# Designing a nanobody against a putative tick ABC transporter

The target is a putative ABC transporter from Ixodidae, possibly just one domain of it.

Target sequence: MSIVFQSYLGYCPQRDGVLDLLTGTETLVLQCQLKGIADTTNYIEVLLEVFNMEDIAEQLVGTYSAGNRRKLSLCLSMIGTPQVLLLDEPYVGISTMARKRIINYISALQRAAKMSIVLTSHR

Starting nanobody, numbered sequentially along the chain: QVQLQESGGGLVQPGGSLRLSCAASGTPLSKAGVGWYRQAPGKERELVASILVGRSPSYAESVEGRFTISRDNVKNTLYLQMNSLKPEDTAMYYCRDDYYDSWGQGTQVTVSS

In silico complex, binder last:
């Protein structure tokens, strides 16, 4: 029986013991492997820089603040070839500088990949 | 912040070739995203070619197969090899670092017999 979860629409990840026991880097590596990205090391290094996550990359996700989990969730949603991104208040808790860099990167993806982005804000 | 300087433009006959260079200084070119844009008189600036992390190089349909984007991280330089040039390729060509939102001043390419 097919359910809505098989759609390409992203949801905020639920925390569980397995995800909490991975580092940020390990989580990104796993996602890249699932999406078939070949140059994982360089790709992840750049993503950590864009999202300003270098300092927490080797910490277990279970120790992340809510804001850092938001950054990781946003970063994961962009990995691969999404046809459509649904971003529900994606910048809450992200610094002005980091937000600017993330927006610049997303804009470049839109221009190069013609990706559709739906940004929602209930504020 | 990155500073960008384009060079290599000029006048060339149809069917000819040019290689544009974009030398970066101040900081290294971003690995997140860099590209070449062009603007012909009376037209909007358009993306010509780009290199984004995690993706193969992308090209506008009008230049695919004729233009090749590349980067040399040792020289901190972005290149655009333009082959089989057409009069429609006449434009001011700009280098951009998408991550820093930084532009060069441009280099003119004119394709005319």
């Amino acid at each position: 029986m097919s359910i809505v979860f098989q759609s390409y629409l992203g949801y905020c990840p639920q925390r569980d013991g397995v995800l909490d026991l991975l580092t940020g880097t390990e989580t990104l590596v796993l996602q890249c492997q699932l999406k078939g990205i070949a140059d994982t090391t360089n790709y992840i290094e750049v993503l950590l820089e864009v999202f300003n996550m270098e300092d927490i990359a080797e910490q277990l996700v279970g120790t992340y603040s809510a804001g850092n989990r938001r950054k990781l969730s946003l970063c994961l949603s962009m990995i691969g070839t999404p046809q459509v991104l649904l971003l529900d208040e994606p910048y809450v808790g992200i610094s002005t500088m980091a937000r600017k860099r993330i927006i610049n990167y997303i804009s470049a993806l839109q221009r190069a990949a013609k990706m559709s982005i739906v940004l929602t804000s209930h504020r | 912040q990155v500073q960008l300087q384009e060079s290599g433009g000029g006048l060339v006959q149809p069917g000819g070739s040019l290689r544009l260079s974009c030398a970066a200084s101040g900081t290294p070119l971003s690995k997140a995203g860099v590209g070449w844009y062009r603007q012909a008189p009376g037209k909007e600036r358009e993306l010509v070619a780009s290199i984004l992390v995690g993706r193969s190089p992308s090209y506008a349909e009008s230049v695919e197969g004729r233009f090749t984007i590349s980067r040399d991280n040792v020289k901190n330089t972005l290149y655009l090899q333009m082959n089989s040039l057409k009069p429609e390729d006449t434009a001011m060509y700009y280098c951009r670092d998408d991550y820093y939102d930084s532009w060069g001043q441009g280099t003119q390419v004119t394709v005319s017999s």

Every structure and effect described here is a computed prediction, and no binding was measured.

## Trial 1: Lys31Arg

What happens when arginine replaces lysine in the binder's CDR1?

Result: The design ranks far higher than the start and becomes the incumbent, the best design so far. Lys31 only packed against target Val46. Arg31 keeps that contact and adds salt bridges to target Glu45 and Glu49. Both side chains are positive, so arginine's longer reach and broad guanidinium group probably make the difference.

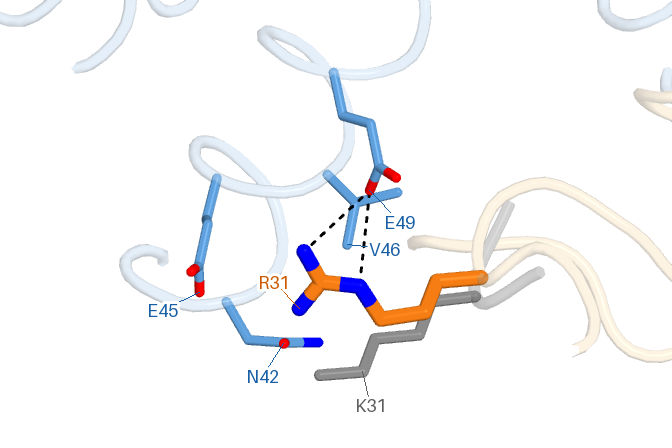
Lys31Arg, with the old side chain gray, the new one orange, and target Asn42, Glu45, Val46 and Glu49 blue. Each close-up shows one of several predicted models, with close polar atoms joined by dashes; the text follows the consensus of the predictions, so the two can differ.

## Trial 2: Ala32Pro and Tyr100Phe

How does proline in CDR1 fare alongside the removal of a CDR3 hydroxyl?

Result: The predicted effect is negative. Pro32 extends alanine's contact with target Tyr105 to Val46 and Val50, while Phe100 rests against target Arg101 as tyrosine did. These contacts do not explain the drop.

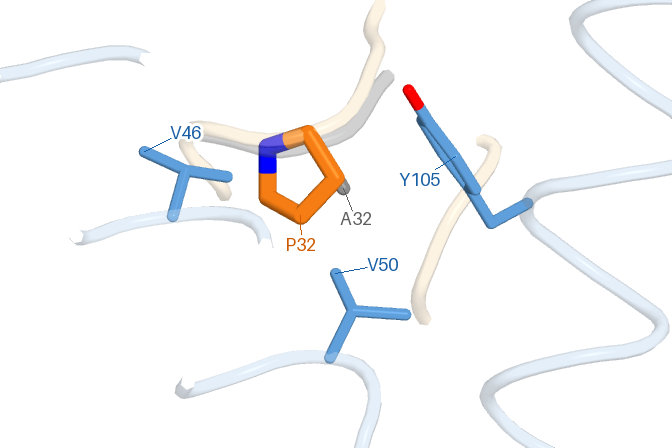
Ala32Pro beside target Val46, Val50 and Tyr105.

## Trial 3: Leu52Met and Tyr99Lys

What follows from methionine in CDR2 and lysine in CDR3?

Result: The pair ranks far lower, with no reliable placement on the target. Binder Leu52 had covered target Ala108, Leu109 and Ala112. Binder Tyr99 had lain against target Val50 and Arg101, where lysine might suffer charge repulsion, though either substitution could be responsible.

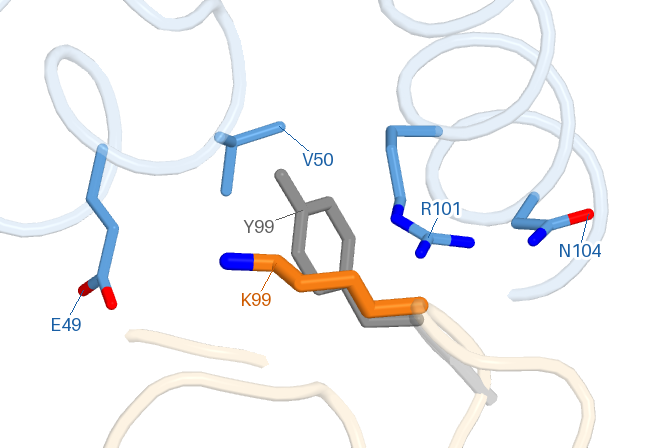
Tyr99Lys, laid onto the incumbent's pose, near target Val50, Arg101 and Asn104.

## Trial 4: Leu52Phe

Is there room for an aromatic ring at this CDR2 position?

Result: The predicted effect is strongly negative. Phe52 retains leucine's partners and adds target Tyr105. Elsewhere, binder framework residues Tyr37 and Leu47 lose target Arg111, and binder Tyr99 loses target Arg101. The ring may fit only by displacing other parts of the interface.

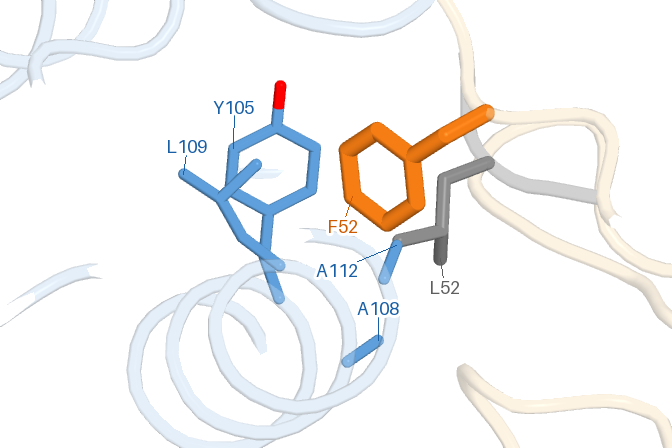
Leu52Phe against target Tyr105, Ala108, Leu109 and Ala112.

## Trial 5: Tyr99Leu

Can leucine stand in for this CDR3 tyrosine?

Result: The ranking is essentially unchanged, and the incumbent stays. Leu99 preserves the packing against target Val50 and Arg101 and the main-chain hydrogen bond to target Asn104. Tyrosine's hydrogen bond to the Val50 backbone disappears, as does binder Tyr100's contact with Arg101, apparently at little net cost.

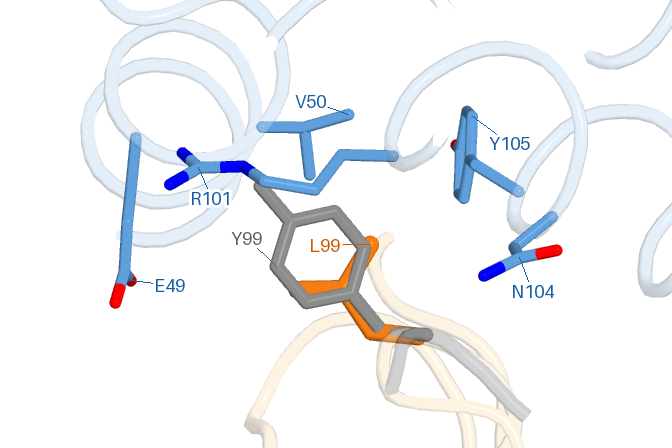
Tyr99Leu near target Val50, Arg101 and Asn104.

## Trial 6: Arg55Lys and Asp98Asn

What if CDR2 trades arginine for lysine while CDR3 gives up a negative charge?

Result: This variant ranks far lower. Lys55 keeps target Thr81 but loses Ala113. Asn98 exchanges aspartate's salt bridge with target Arg111 for packing and a backbone hydrogen bond, and binder Tyr37 and Leu47 also lose Arg111. The missing charge is a plausible cause, but it is not tested alone.

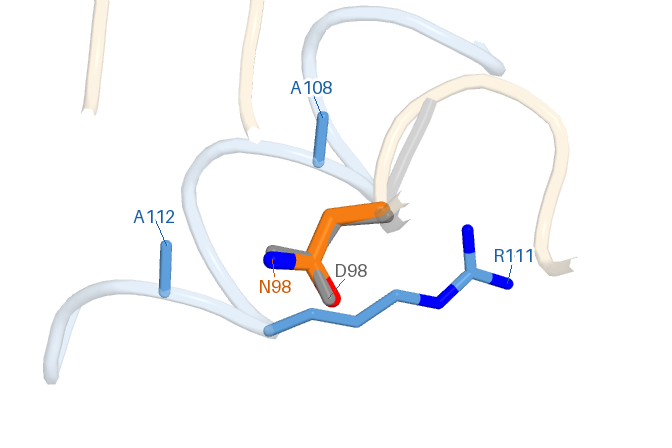
Asp98Asn near target Ala108, Arg111 and Ala112, with the old binder laid onto the new pose.

## Trial 7: Arg31Pro and Ser50Gly

How do proline in CDR1 and glycine in CDR2 combine?

Result: The effect is large and negative, and the predicted pose becomes uncertain. Binder Ser50 only grazed target Ala112, whereas proline cannot reproduce Arg31's salt bridges. That makes position 31 the likelier cause, although both substitutions also alter backbone flexibility.

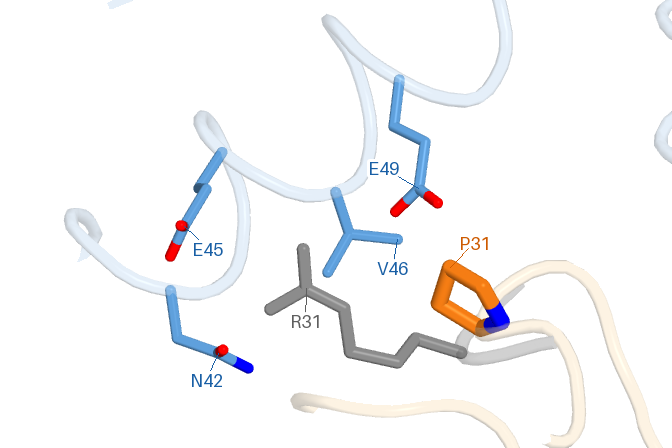
Arg31Pro, laid onto the incumbent's pose, near target Glu45, Val46 and Glu49.

## Trial 8: Arg96Asn

What does replacing this CDR3 arginine with a neutral amide do?

Result: The design ranks far lower. Binder Arg96 sat near target Arg111, so removing it might seem to relieve repulsion. Instead, Asn96 makes no lasting target contact, the binder shifts, and its Arg31 loses both salt bridges and target Val46. Arg96 may help shape CDR3, a role its target contacts would not reveal.

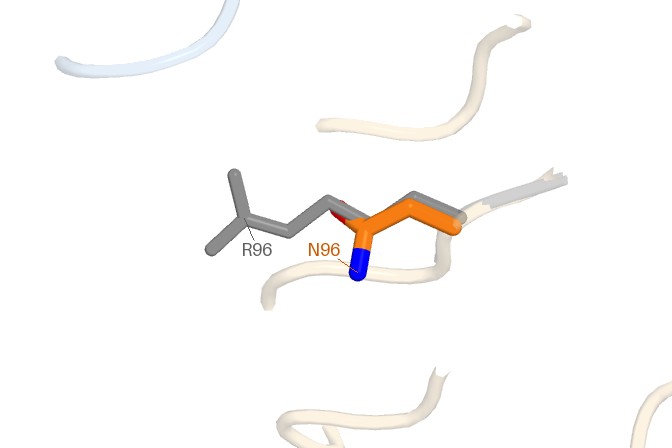
Arg96Asn, with the old binder laid onto the new pose and no target residue close enough to draw.

## Trial 9: Gly54Leu and Asp98His

What comes of leucine in CDR2 together with histidine in CDR3?

Result: The predicted effect is strongly negative, with no dependable pose. Binder Gly54 had just brushed target Tyr43. Histidine lacks the negative charge that paired binder Asp98 with target Arg111, which may matter, but leucine's share is unknown.

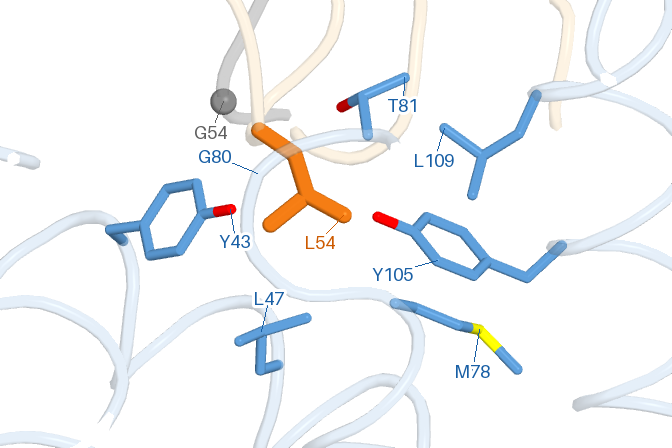
Gly54Leu near target Tyr43, Leu47, Met78 and Tyr105.

## Trial 10: Ser58Phe

Does a large ring in place of this CDR2 serine matter?

Result: The predicted effect is about neutral, so the incumbent remains. Ser58 scarcely reached target Ala112, and Phe58 packs against it. One small alanine probably offers the ring little surface to bury.

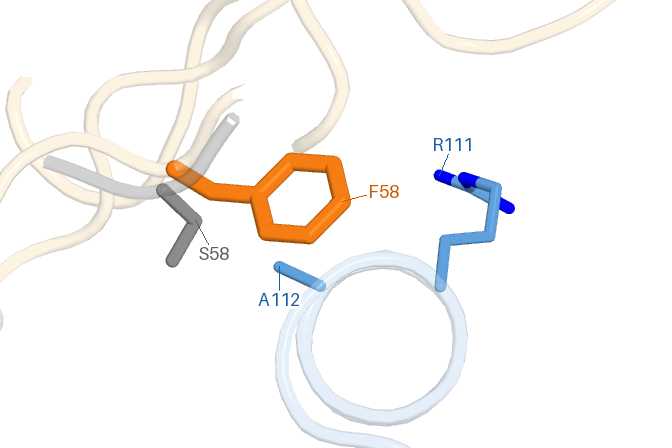
Ser58Phe beside target Arg111 and Ala112.

## Trial 11: Asp98Leu and Tyr100His

How does CDR3 respond to leucine and histidine together?

Result: The variant ranks far below the incumbent. Leu98 still touches target Ala108 but cannot form a salt bridge with Arg111, and His100 loses tyrosine's contact with target Arg101. The binder moves, breaking its Arg31 salt bridges too. Either CDR3 loss could have loosened the pose.

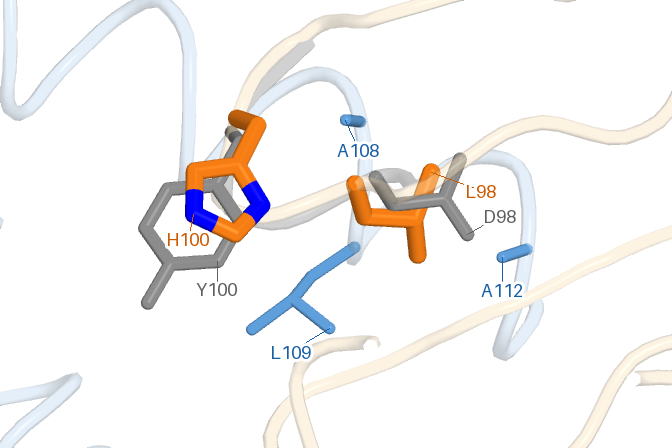
Asp98Leu and Tyr100His with target Ala108, Leu109 and Ala112, the old binder laid onto the new pose.

## Trial 12: Tyr99Phe

What if this CDR3 residue keeps its ring but sheds its hydroxyl?

Result: It ranks lower. Phe99 makes the same contacts as Leu99, likewise lacking the hydrogen bond to the target's Val50 backbone and costing binder Tyr100 its contact. Since leucine was tolerated, the missing hydroxyl is not a sufficient explanation. Here binder Ala32 also loses target Tyr105, which may contribute.

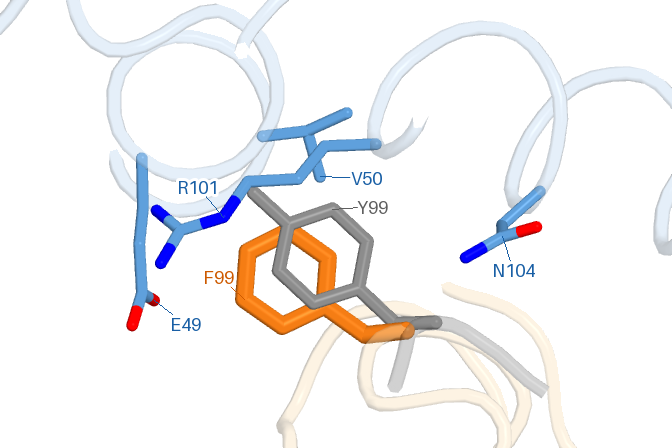
Tyr99Phe near target Val50, Arg101 and Asn104.

## Trial 13: Arg31Thr and Val53Leu

How does a shorter CDR1 side chain fare with a longer one in CDR2?

Result: The pair ranks far lower and cannot be placed with confidence. Threonine lacks the charge and reach of binder Arg31. Leucine might also crowd target Tyr43, Val46 and Tyr105, against which binder Val53 nestled.

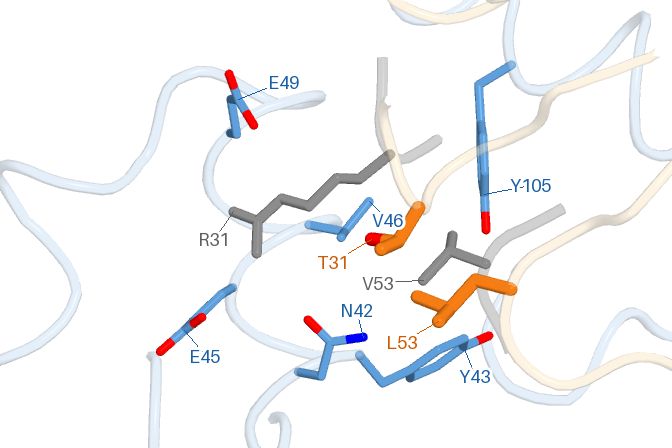
Arg31Thr and Val53Leu near target Tyr43, Glu45, Val46, Glu49 and Tyr105.

## Trial 14: Arg31Gln

Can a long, neutral polar residue serve at this CDR1 position?

Result: The predicted effect is large and negative. Gln31 still packs against target Val46 but forms neither salt bridge. Like the starting lysine, it suggests that packing alone falls short of pairing with the target's glutamates.

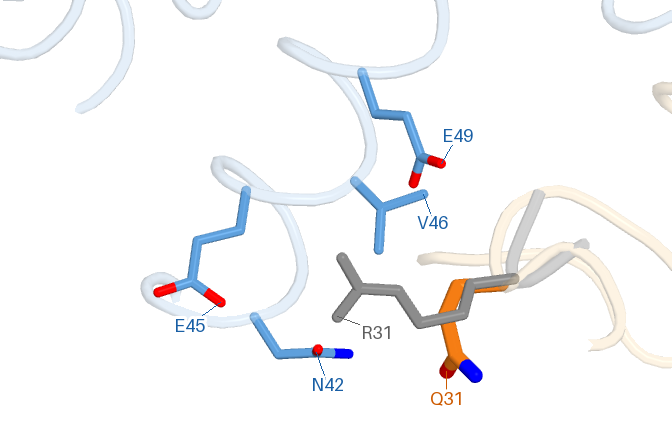
Arg31Gln beside target Glu45, Val46 and Glu49.

## Trial 15: Gly54Phe and Asp98Glu

What do a ring in CDR2 and a longer acid in CDR3 bring?

Result: The design ranks higher, and both substitutions enter the incumbent. Where glycine hardly touched the target, Phe54 packs against its hydrophobic Tyr43, Val46 and Leu47. Glu98 preserves the contact with target Ala108 and the Arg111 salt bridge. Binder Arg55 leaves target Ala113 but gains Leu109 and hydrogen bonds to the Thr81 and Pro82 backbone, while binder Arg31 loses target Glu45. Added burial with the charge retained may explain the gain, though neither substitution is isolated.

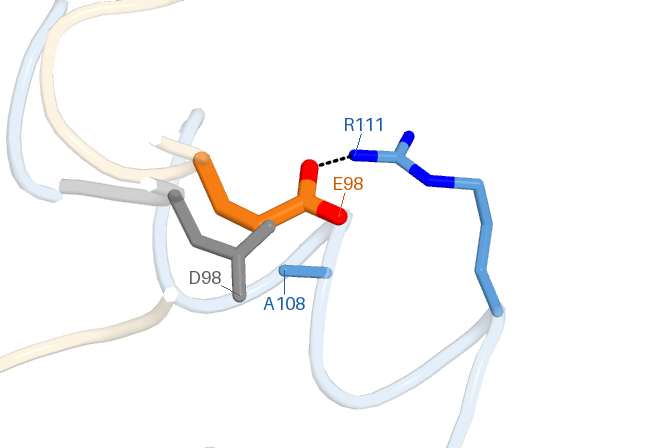
Asp98Glu beside target Ala108 and Arg111.

## Trial 16: Leu52Ile and Arg55Tyr

What happens with both isoleucine and tyrosine in CDR2?

Result: The predicted effect is positive, and this becomes the incumbent. Ile52 keeps target Ala108 and Leu109 and adds Tyr105 without phenylalanine's bulk. Tyr55 gives up arginine's hydrogen bond to target Thr81, retains the one to Pro82, and packs against Thr81, Pro82, Leu109 and Lys114. A neutral ring may suit that lysine's surroundings better than arginine does, but the credit cannot be divided.

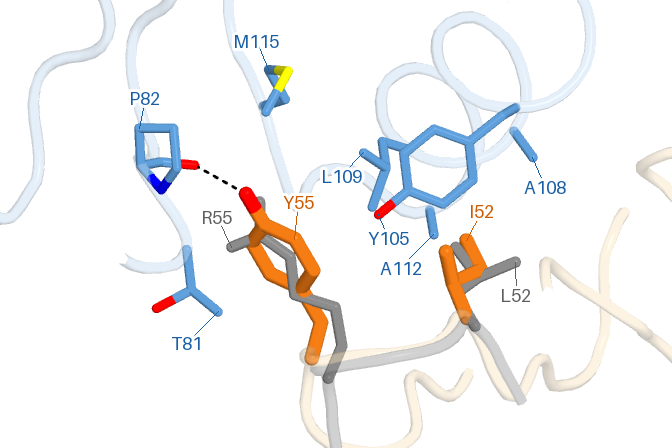
Leu52Ile and Arg55Tyr near target Thr81, Pro82, Tyr105, Ala108 and Leu109.

## What this target wants

The best design carries Lys31Arg, Leu52Ile, Gly54Phe, Arg55Tyr and Asp98Glu. It ranks far higher than the start, with a confidently predicted interface.

Final sequence: QVQLQESGGGLVQPGGSLRLSCAASGTPLSRAGVGWYRQAPGKERELVASIIVFYSPSYAESVEGRFTISRDNVKNTLYLQMNSLKPEDTAMYYCRDEYYDSWGQGTQVTVSS

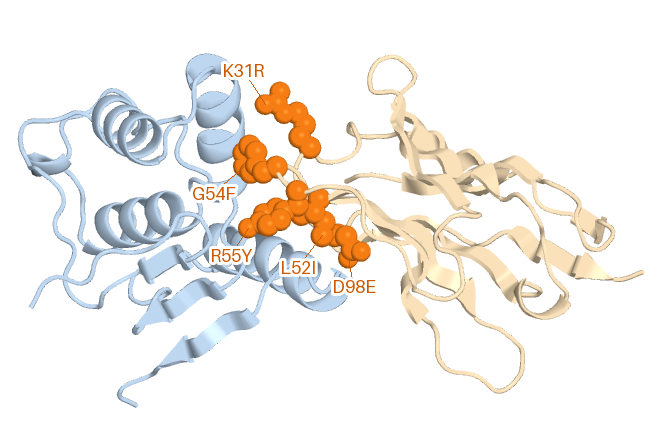
The final complex, with the target pale blue, the binder pale orange and the side chains that differ from the start as orange spheres.

The predictions favor a hydrophobic CDR2 supported by two charge pairs. Binder position 31 prefers arginine, which pairs with target Glu49. Position 98 appears to need an acid for target Arg111, which framework Tyr37 and Leu47 also contact, although every substitution at 98 came with another.

In CDR2, the favored combination is compact aliphatic residues at 52 and 53 and aromatic ones at 54 and 55, covering the target's helical surface around Tyr43, Val46, Tyr105 and Leu109 and its Pro82 loop. In CDR3, tyrosine or leucine suits position 99, against target Val50 and Arg101, with binder Tyr100 alongside.

The predictions argue against a neutral residue at binder position 31, phenylalanine at 52 or 99, and loss of the acid at 98. They also favor keeping binder Arg96, despite the like charge nearby.